# Reading a minibinder's interface with YedF

Our target is YedF, a bacterial sulfurtransferase-like selenium metabolism protein: MEKEKQSVVNITSDKMGRGDDDLGGILMQSFVNTLIKLDPIPSKIIFYNSAVTLCIESSPVVDSLKELENKGVELLICGTCADFFDIKDKIGAGTISNMYTILETLNSADRVITP

We start from this 92-residue minibinder: NDPIAMKLIARSRRVIRRLYGITIDESDEEGMLDAFDELAESPSIYADYFANQYRMYRRYLRRKRGGSAEAEDEEESAAARAARRARRRLRQ

Folding the sequences together gives this model.
């Protein structure tokens, strides 16, 4: 069998794009919700900086992220970032990771999407 | 006591003002719920966003009020939401 392409989504902020922050928040929710519908879906999603706040139990997108996990998408959360935002006890979706694993994931990806 | 949720609520209030020209007082918790619910049921391209904000805001209020044993939110049925919106429209 041919090796499957590994698409990795690298989410670096709780807002999609630069410009208007309110629109950016709306767009990030749309982006996450739309990922559920992709075929093929990404193999992994990385969250660092303020993006880690998307993964908490109170997040408007937590149910969508859980659905992605249920579909086999691995959600990797920057541990330093989760500590900085004081949300380690509040994670609703995803697994605390580290910089080595995050960089290894990005370096070995066939495609990286950064929204 | 949930600064992330408070930031998202403030954003939602700004979005409603910017898209529809409506200002909802941040202390008007029922007005906020009704606005999110109504916009979530609209044919707008923003409906899914407001559906997410409705659920997030309900969780936020449950936690805020659930600092007491009396505050408990149950998932509200579609019929119950529609009835609440209809009652509100009759008062306007």
């Amino acid at each position: 069998m041919e090796k499957e392409k590994q698409s990795v989504v690298n989410i670096t902020s709780d807002k999609m794009g630069r410009g208007d922050d309110d629109l950016g928040g709306i767009l990030m929710q749309s982006f996450v919700n739309t990922l559920i519908k992709l075929d093929p879906i990404p193999s992994k999603i990385i969250f660092y900086n303020s993006a880690v706040t998307l993964c908490i139990e109170s997040s408007p997108v937590v149910d969508s992220l859980k659905e992605l996990e249920n579909k086999g998408v691995e959600l990797l959360i920057c541990g330093t970032c989760a500590d900085f935002f004081d949300i380690k006890d509040k994670i609703g979706a995803g697994t605390i990771s580290n910089m080595y694993t995050i960089l290894e994931t990005l370096n070995s990806a066939d495609r990286v999407i950064t929204p | 006591n949930d600064p992330i949720a408070m930031k998202l609520i403030a954003r939602s209030r700004r979005v409603i003002r910017r898209l529809y020209g409506i200002t909802i007082d941040e202390s008007d918790e029922e007005g906020m719920l009704d606005a999110f619910d109504e916009l979530a049921e609209s044919p707008s391209i923003y409906a899914d966003y407001f559906a997410n904000q409705y659920r997030m805001y309900r969780r936020y209020l449950r936690r805020k009020r659930g600092g007491s044993a009396e505050a408990e939110d149950e998932e509200e049925s579609a019929a119950a939401r529609a009835a609440r919106r209809a009652r509100r429209r009759l008062r306007q």

The site on YedF includes a charged patch around Asp14, Lys15, Asp20 and Asp22, a helical face carrying Ile26, Gln29 and Asn33, and a stretch from Thr53 through Pro60 to Asp63. The binder meets it with helices 1 and 3.

Both the structures and the verdicts on binding are computed, not measured. Each new design is built on and compared with the best so far, which we call the working design.

## The target's helical face and Pro60

If we introduce p.Tyr49Asn, should we expect a better binder? No, expect a large decline. Tyr49, on binder helix 3, lies against the target's Ile26 and Gln29. A small polar amide probably covers that surface less well than a ring, although the variant has no reliable bound position to inspect. We keep the starting design.

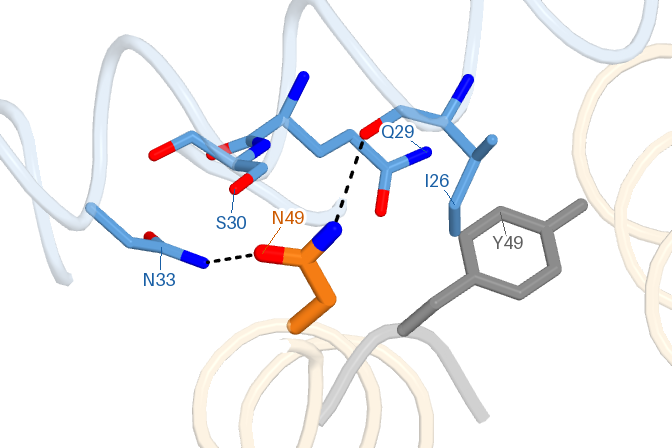
Here p.Tyr49Asn appears with the old side chain gray, the new one orange, and target residues Ile26, Gln29, Ser30 and Asn33 blue. Only one of the repeated predictions is pictured each time, with dashes for its possible hydrogen bonds; the text follows the consensus of the predictions, so the two can differ.

Do we keep or toss p.Gln53Met? Keep it: predicted binding improves, and this becomes the working design. On helix 3, Gln53 hydrogen-bonds to the target's Gln29, whereas Met53 rests against its Pro60. A flexible nonpolar chain plausibly suits the proline ring, though the binder's Arg63 also gains a salt bridge to target Glu57.

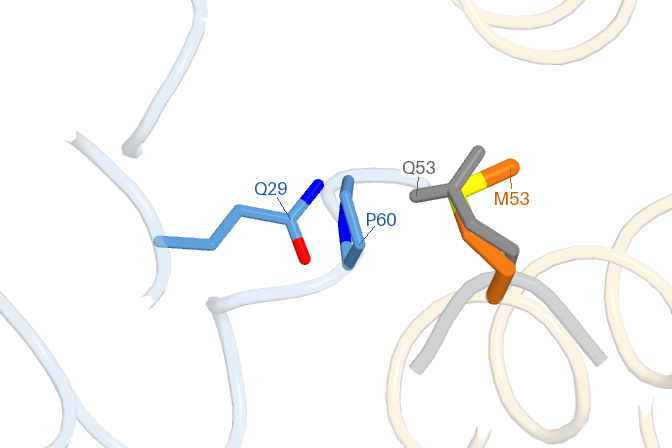
The replacement p.Gln53Met is shown with target Gln29 and Pro60.

Is complex formation favoured or disfavoured by p.Arg18Phe + p.Tyr49Phe? Strongly disfavoured, in the prediction, so we drop both. On helix 1, Arg18 gives up the charge that pairs with target Asp20, while Tyr49, against target Ile26 and Gln29, loses its hydroxyl. No dependable complex emerges, and we cannot separate the two effects.

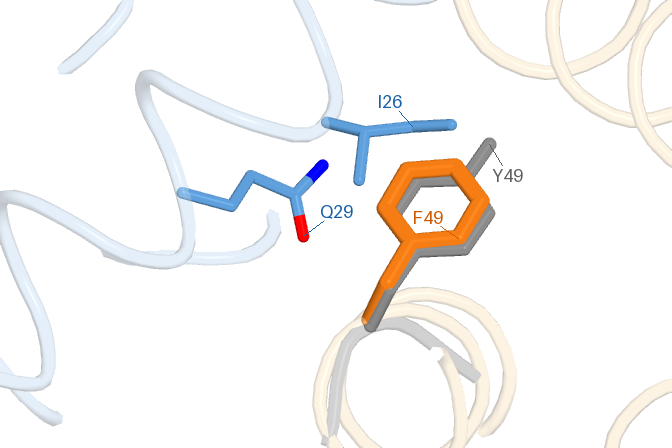
Target Ile26 and Gln29 accompany p.Tyr49Phe.

Would p.Leu8Tyr + p.Asp48Glu help or hurt the interaction? The pair is predicted to help, and both join the working design. On helix 1, Tyr8 keeps leucine's contact with target Pro60 and adds a hydrogen bond to target Thr53. On helix 3, Asp48 has no steady partner, but Glu48 touches and hydrogen-bonds to target Asn33.

Extra reach with a polar tip may explain either contribution. Meanwhile, binder Arg11 switches its salt bridge from target Asp22 to Asp14, binder Arg18 gains one with Asp22, and binder Arg63 loses its bridge.

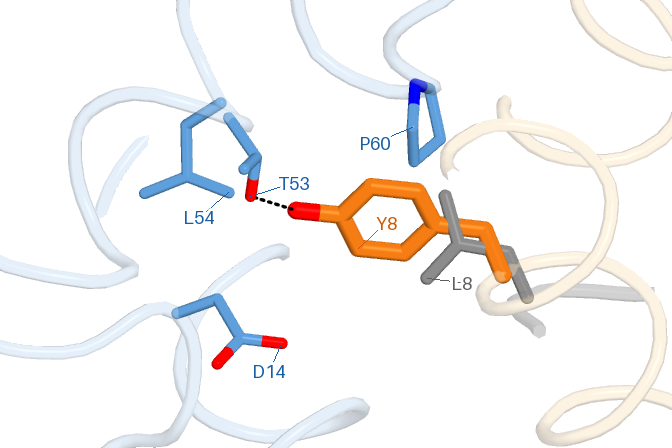
We see p.Leu8Tyr among target Asp14, Thr53, Leu54 and Pro60.

Should we expect an improvement from p.Gly31Ala + p.Asn52Arg? No, expect a decline, so neither stays. Position 31, on binder helix 2, has no steady target contact either way. Asn52, on helix 3, hydrogen-bonds to target Gln29 and touches Pro60; arginine instead reaches target Asn33 and Ser64, and binder Glu48 loses its hydrogen bond to Asn33. The long chain may disturb its neighbour, but an effect of alanine on the fold remains possible.

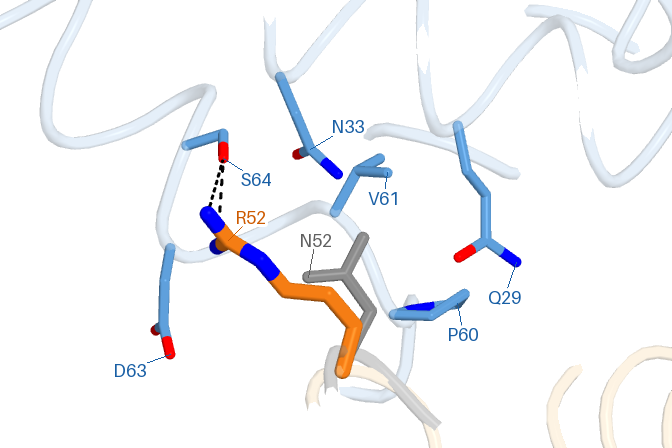
Around p.Asn52Arg are target Gln29, Asn33, Pro60 and Ser64.

## The acidic patch and its neighbours

What about p.Arg18Glu: keep or toss? Toss it, since modelled binding worsens sharply. The binder's Arg18 forms salt bridges with target Asp20 and Asp22. Glutamate loses both and puts a negative charge near Asp22, so attraction probably gives way to repulsion.

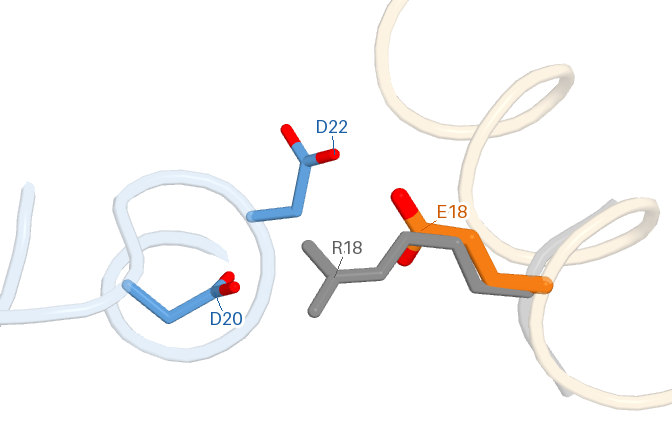
Target Asp20 and Asp22 are drawn beside p.Arg18Glu.

Does p.Ile4Leu + p.Arg14Gln favour or disfavour the complex? It is predicted to disfavour it, and we leave both helix 1 replacements behind. Leu4 touches target Thr53 and Ile56 just as isoleucine does. Arg14's packing and salt bridge with target Asp22 become a hydrogen bond from neutral glutamine. The lost charge is the likelier cause, though leucine's different branching could matter.

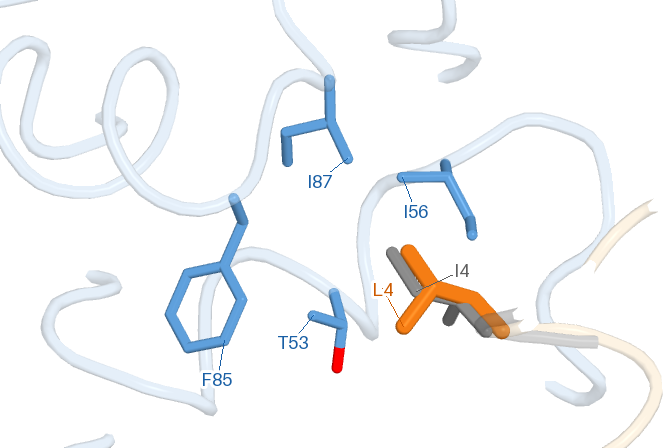
This view places p.Ile4Leu by target Thr53, Ile56, Phe85 and Ile87.

Would p.Tyr8Leu + p.Glu48Arg help or hurt? It is computed to hurt badly, and we discard it. Leucine cannot make binder Tyr8's hydrogen bond to target Thr53, and arginine changes both length and charge opposite target Asn33. Either could matter, but the variant cannot be placed on YedF with confidence.

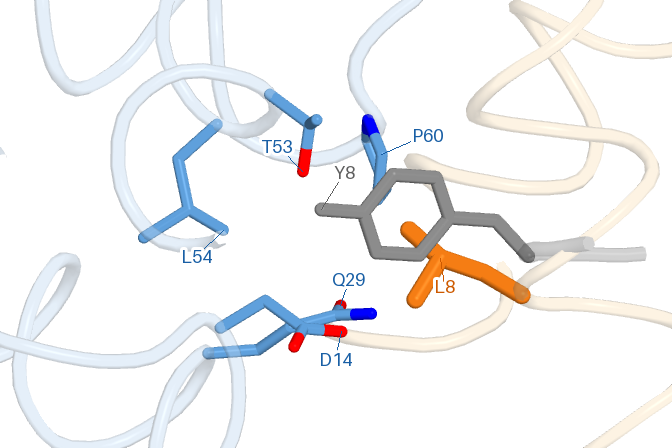
Laid onto the earlier design's pose, p.Tyr8Leu appears with target Asp14, Thr53 and Pro60.

If we make p.Arg18Asp + p.Glu48Gln, should binding improve? No, expect a steep fall; the working design stands. The bound arrangement is uncertain, but an acid replacing binder Arg18 would presumably repel target Asp20 and Asp22. Glutamine could in principle preserve binder Glu48's hydrogen bond to target Asn33, and its own effect is unresolved.

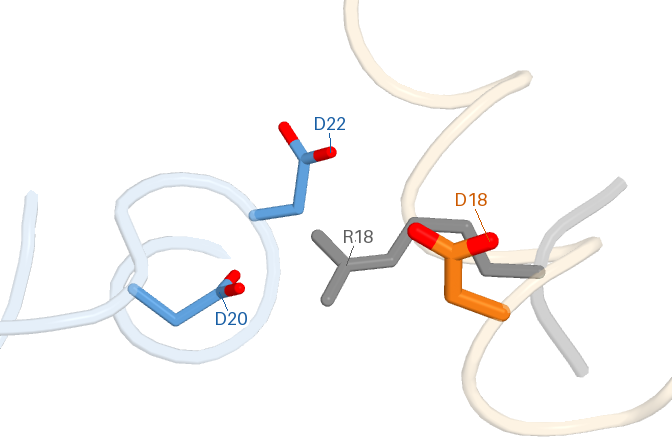
An overlay on the earlier design's pose shows p.Arg18Asp with target Asp20 and Asp22.

## Along binder helix 3

Is p.Met56Lys one to keep or toss? Toss, because predicted binding is far worse. The binder's Met56 lies against target Pro60, and lysine yields no trustworthy complex. Burying a charged tip against a nonpolar ring is a plausible cost.

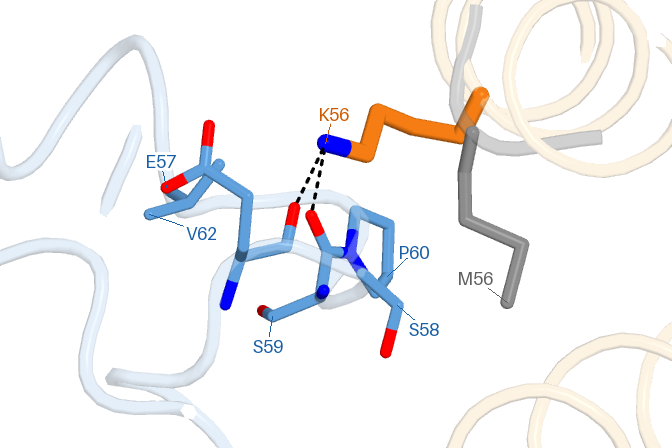
The target stretch from Glu57 to Pro60, plus Val62, accompanies p.Met56Lys.

Is association favoured or disfavoured by p.Tyr49Phe + p.Arg59Gln? Heavily disfavoured, as modelled, so we take neither. Binder Phe49 still meets target Ile26 and Gln29, but Arg59's salt bridge to target Asp63 disappears, and glutamine merely grazes target Glu57. That points toward the lost bridge, yet both designs containing Phe49 fare badly, so we cannot call the hydroxyl dispensable.

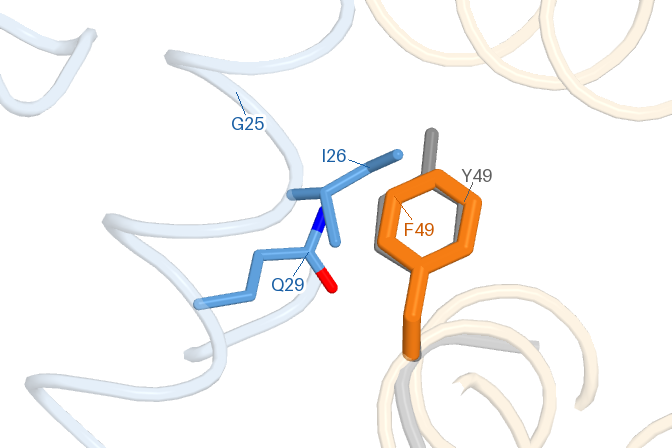
Here p.Tyr49Phe is drawn with target Gly25, Ile26 and Gln29.

## Around target Asp14 and Ile26, and out to the rim

Does p.Lys7Tyr + p.Val15Ile help or hurt? It helps predicted binding, and we carry both helix 1 replacements forward. Lys7 has no steady contact in the working design, whereas Tyr7 leans on target Asp14 and hydrogen-bonds to it. Ile15 retains valine's contact with target Ile26 and also reaches Asp22. Binder Tyr8 now touches Asp14 too. Fuller packing probably contributes, though neither replacement can claim the credit alone.

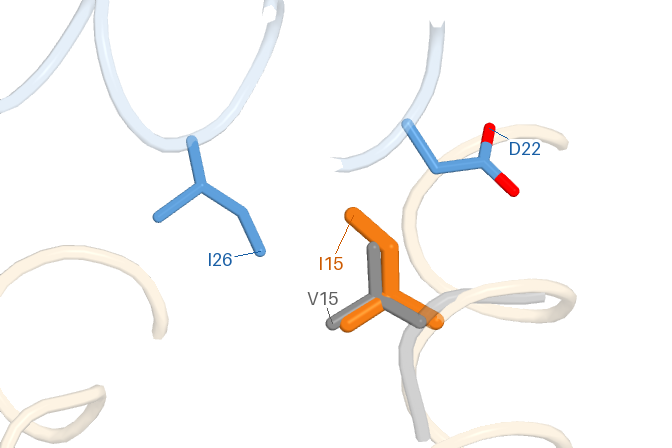
Target Asp22 and Ile26 frame p.Val15Ile.

Should we expect p.Arg14Glu + p.Tyr49Asn to improve the binder? No, expect a decline, and we set it aside. Binder Glu14 puts a like charge by target Asp22 in place of a salt bridge. Binder Asn49 trades ring packing for hydrogen bonds to the target's Ile26 backbone and Ser30, while binder Glu48 and Asn52 lose theirs. The new bonds apparently fail to compensate. The drop is smaller than for p.Tyr49Asn alone, but the background differs.

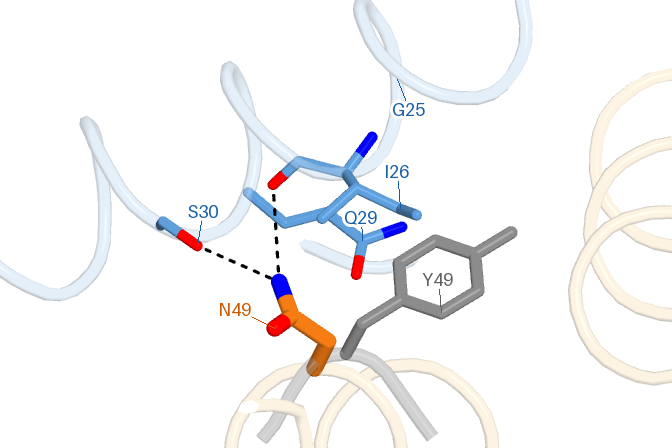
We see p.Tyr49Asn beside target Gly25, Ile26, Gln29 and Ser30.

For binding, would you keep or toss p.Ala71Gly? Either, as the prediction is about the same; the working design retains alanine. Neither residue at this helix 4 position makes steady target contact. Target Glu57 loses its packing with binder Arg63 and its proximity to binder Glu72, changes that may be minor or may cancel.

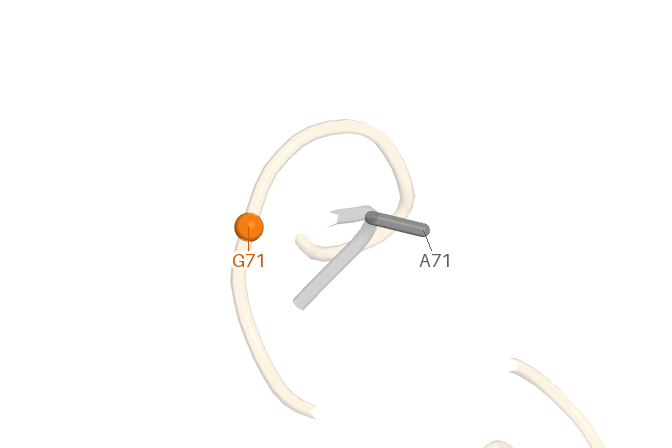
No target residue is close enough to be drawn with p.Ala71Gly.

Does p.Ile15Tyr favour or disfavour complex formation? It greatly disfavours the modelled complex, so isoleucine stays. Both side chains touch target Asp22 and Ile26, so their partners alone do not explain the result. The larger ring may crowd the interface, since binder Arg14 stops packing against Asp22 and binder Tyr8 against target Asp14.

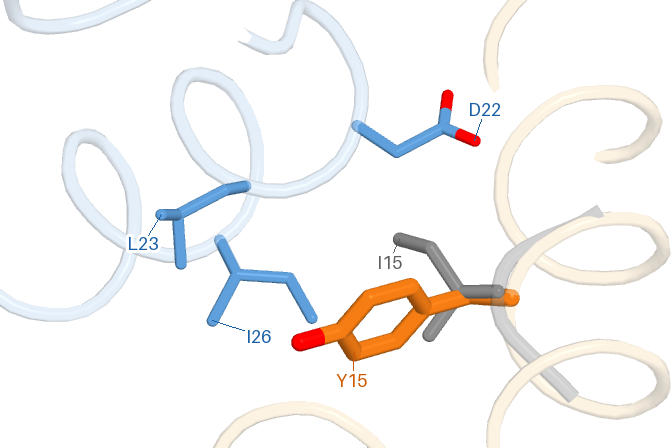
Target Asp22, Leu23 and Ile26 surround p.Ile15Tyr.

Would p.Tyr8Glu + p.Arg14Glu help or hurt the interaction? We predict that it hurts a great deal, and reject it. Binder Glu8 still touches target Pro60, but loses the hydrogen bond to Thr53 and sits near the target's Asp14. Binder Glu14 faces target Asp22 without arginine's salt bridge, and binder Tyr7 loses hold of Asp14. Repulsion at two places is a reasonable reading.

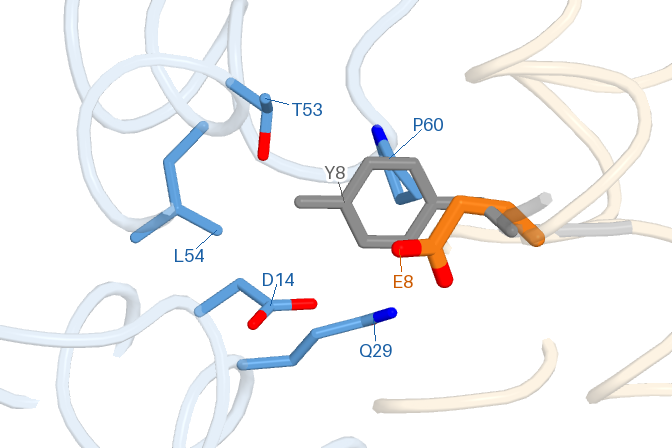
This close-up shows p.Tyr8Glu with target Asp14, Thr53 and Pro60.

## Across the middle of the site

If we introduce p.Arg14His + p.Tyr49Arg, should we expect a gain? No, expect a large loss, so neither is retained. Histidine is shorter than binder Arg14 and mostly neutral, probably a poorer partner for target Asp22. Arginine at binder position 49 brings charge where a ring covers target Ile26. Without a credible bound structure, both explanations remain tentative.

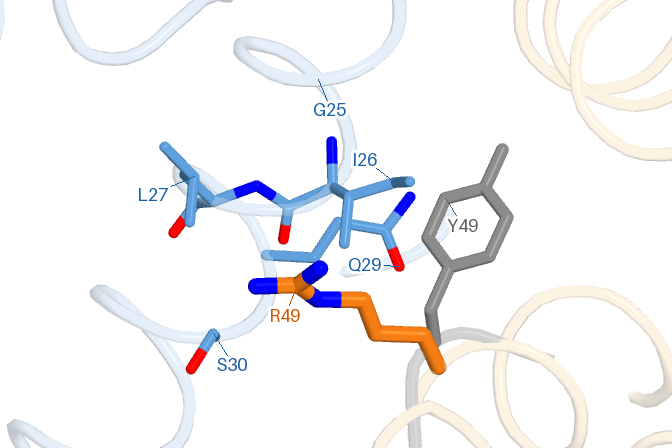
Superimposed on the earlier design's pose, p.Tyr49Arg appears with target Ile26, Gln29 and Ser30.

Shall we keep or toss p.Arg11Tyr + p.Asn52Tyr? Toss, since computed binding is much worse. Arg11, on binder helix 1, bridges to target Asp14 and lies against Lys15 and Gly25, while binder Asn52 links target Gln29 and Pro60. Two bulky neutral rings may fit these roles poorly, though their placement is too uncertain to tell.

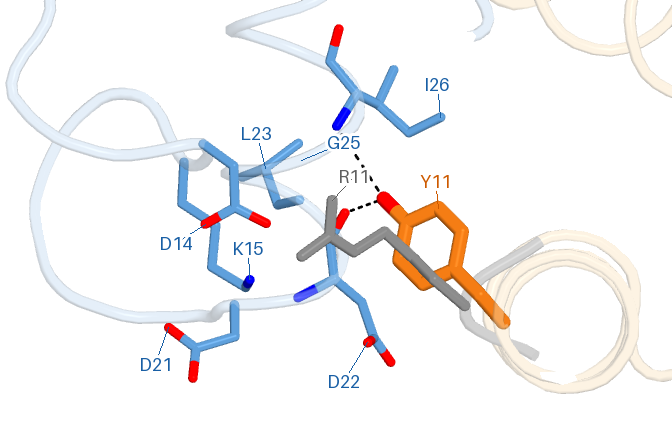
Target residues around p.Arg11Tyr include Asp14, Lys15, Asp22 and Gly25.

Is the complex favoured or disfavoured by p.Asn52Ser + p.Met56Gly? Disfavoured, according to the prediction, and the working design is unchanged. Binder Ser52 gives up target Gln29 and Pro60 for a hydrogen bond to Asn33, which loses its bond with binder Glu48. Binder Gly56 only brushes the target's Ser58 to Pro60, where methionine packs. Lost packing may be responsible, and glycine may also loosen the helix.

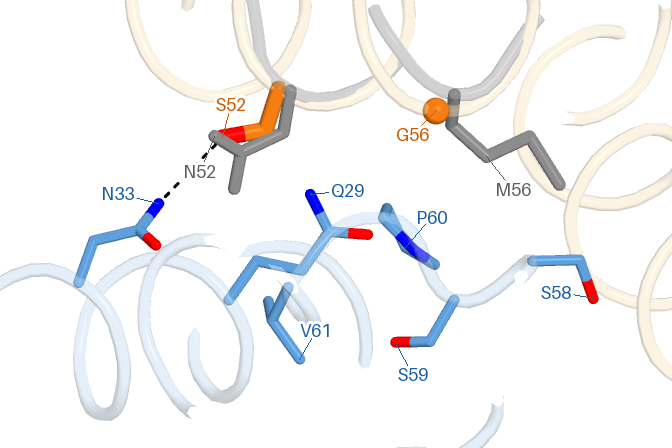
Both replacements in p.Asn52Ser + p.Met56Gly appear with target Gln29, Asn33, Ser58 and Pro60.

## The whole interface

The best design carries p.Lys7Tyr + p.Leu8Tyr + p.Val15Ile + p.Asp48Glu + p.Gln53Met. It is predicted to bind far better than the start, with a confidently modelled interface.

Its sequence is: NDPIAMYYIARSRRIIRRLYGITIDESDEEGMLDAFDELAESPSIYAEYFANMYRMYRRYLRRKRGGSAEAEDEEESAAARAARRARRRLRQ

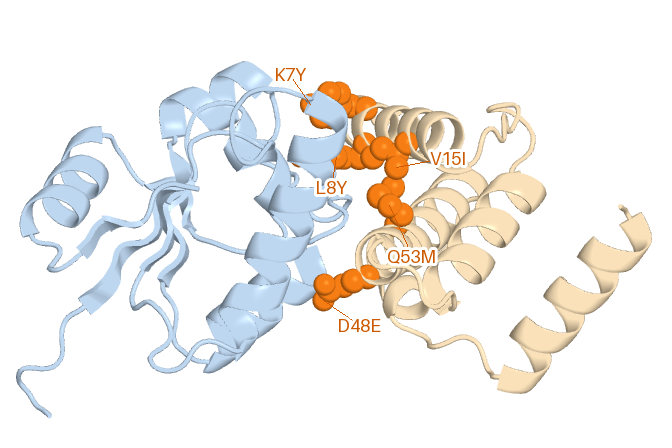
The whole complex shows YedF in pale blue and the binder in pale orange, with side chains that differ from the start as orange spheres.

So what does YedF want? On binder helix 1, the predictions favour arginines at 11, 14 and 18 facing the target's Asp14, Asp20 and Asp22, with the clearest evidence at 18. They favour tyrosines at binder positions 7 and 8, which both pack and hydrogen-bond, and a medium-sized nonpolar residue at 15, although each of these arrives as half of a pair.

On binder helix 3, they favour Tyr49 against target Ile26 and Gln29, and methionines at 53 and 56 against target Pro60. Around that packing, paired replacements support binder Glu48, Asn52 and Arg59 as partners for target Asn33, Gln29 and Asp63, respectively.

The predictions argue against acids facing the acidic patch, a bulky ring at binder position 15, a small polar residue at 49, and lysine or probably glycine at 56. Overall, they favour extending a side chain's reach while preserving the packing and complementary charges around it.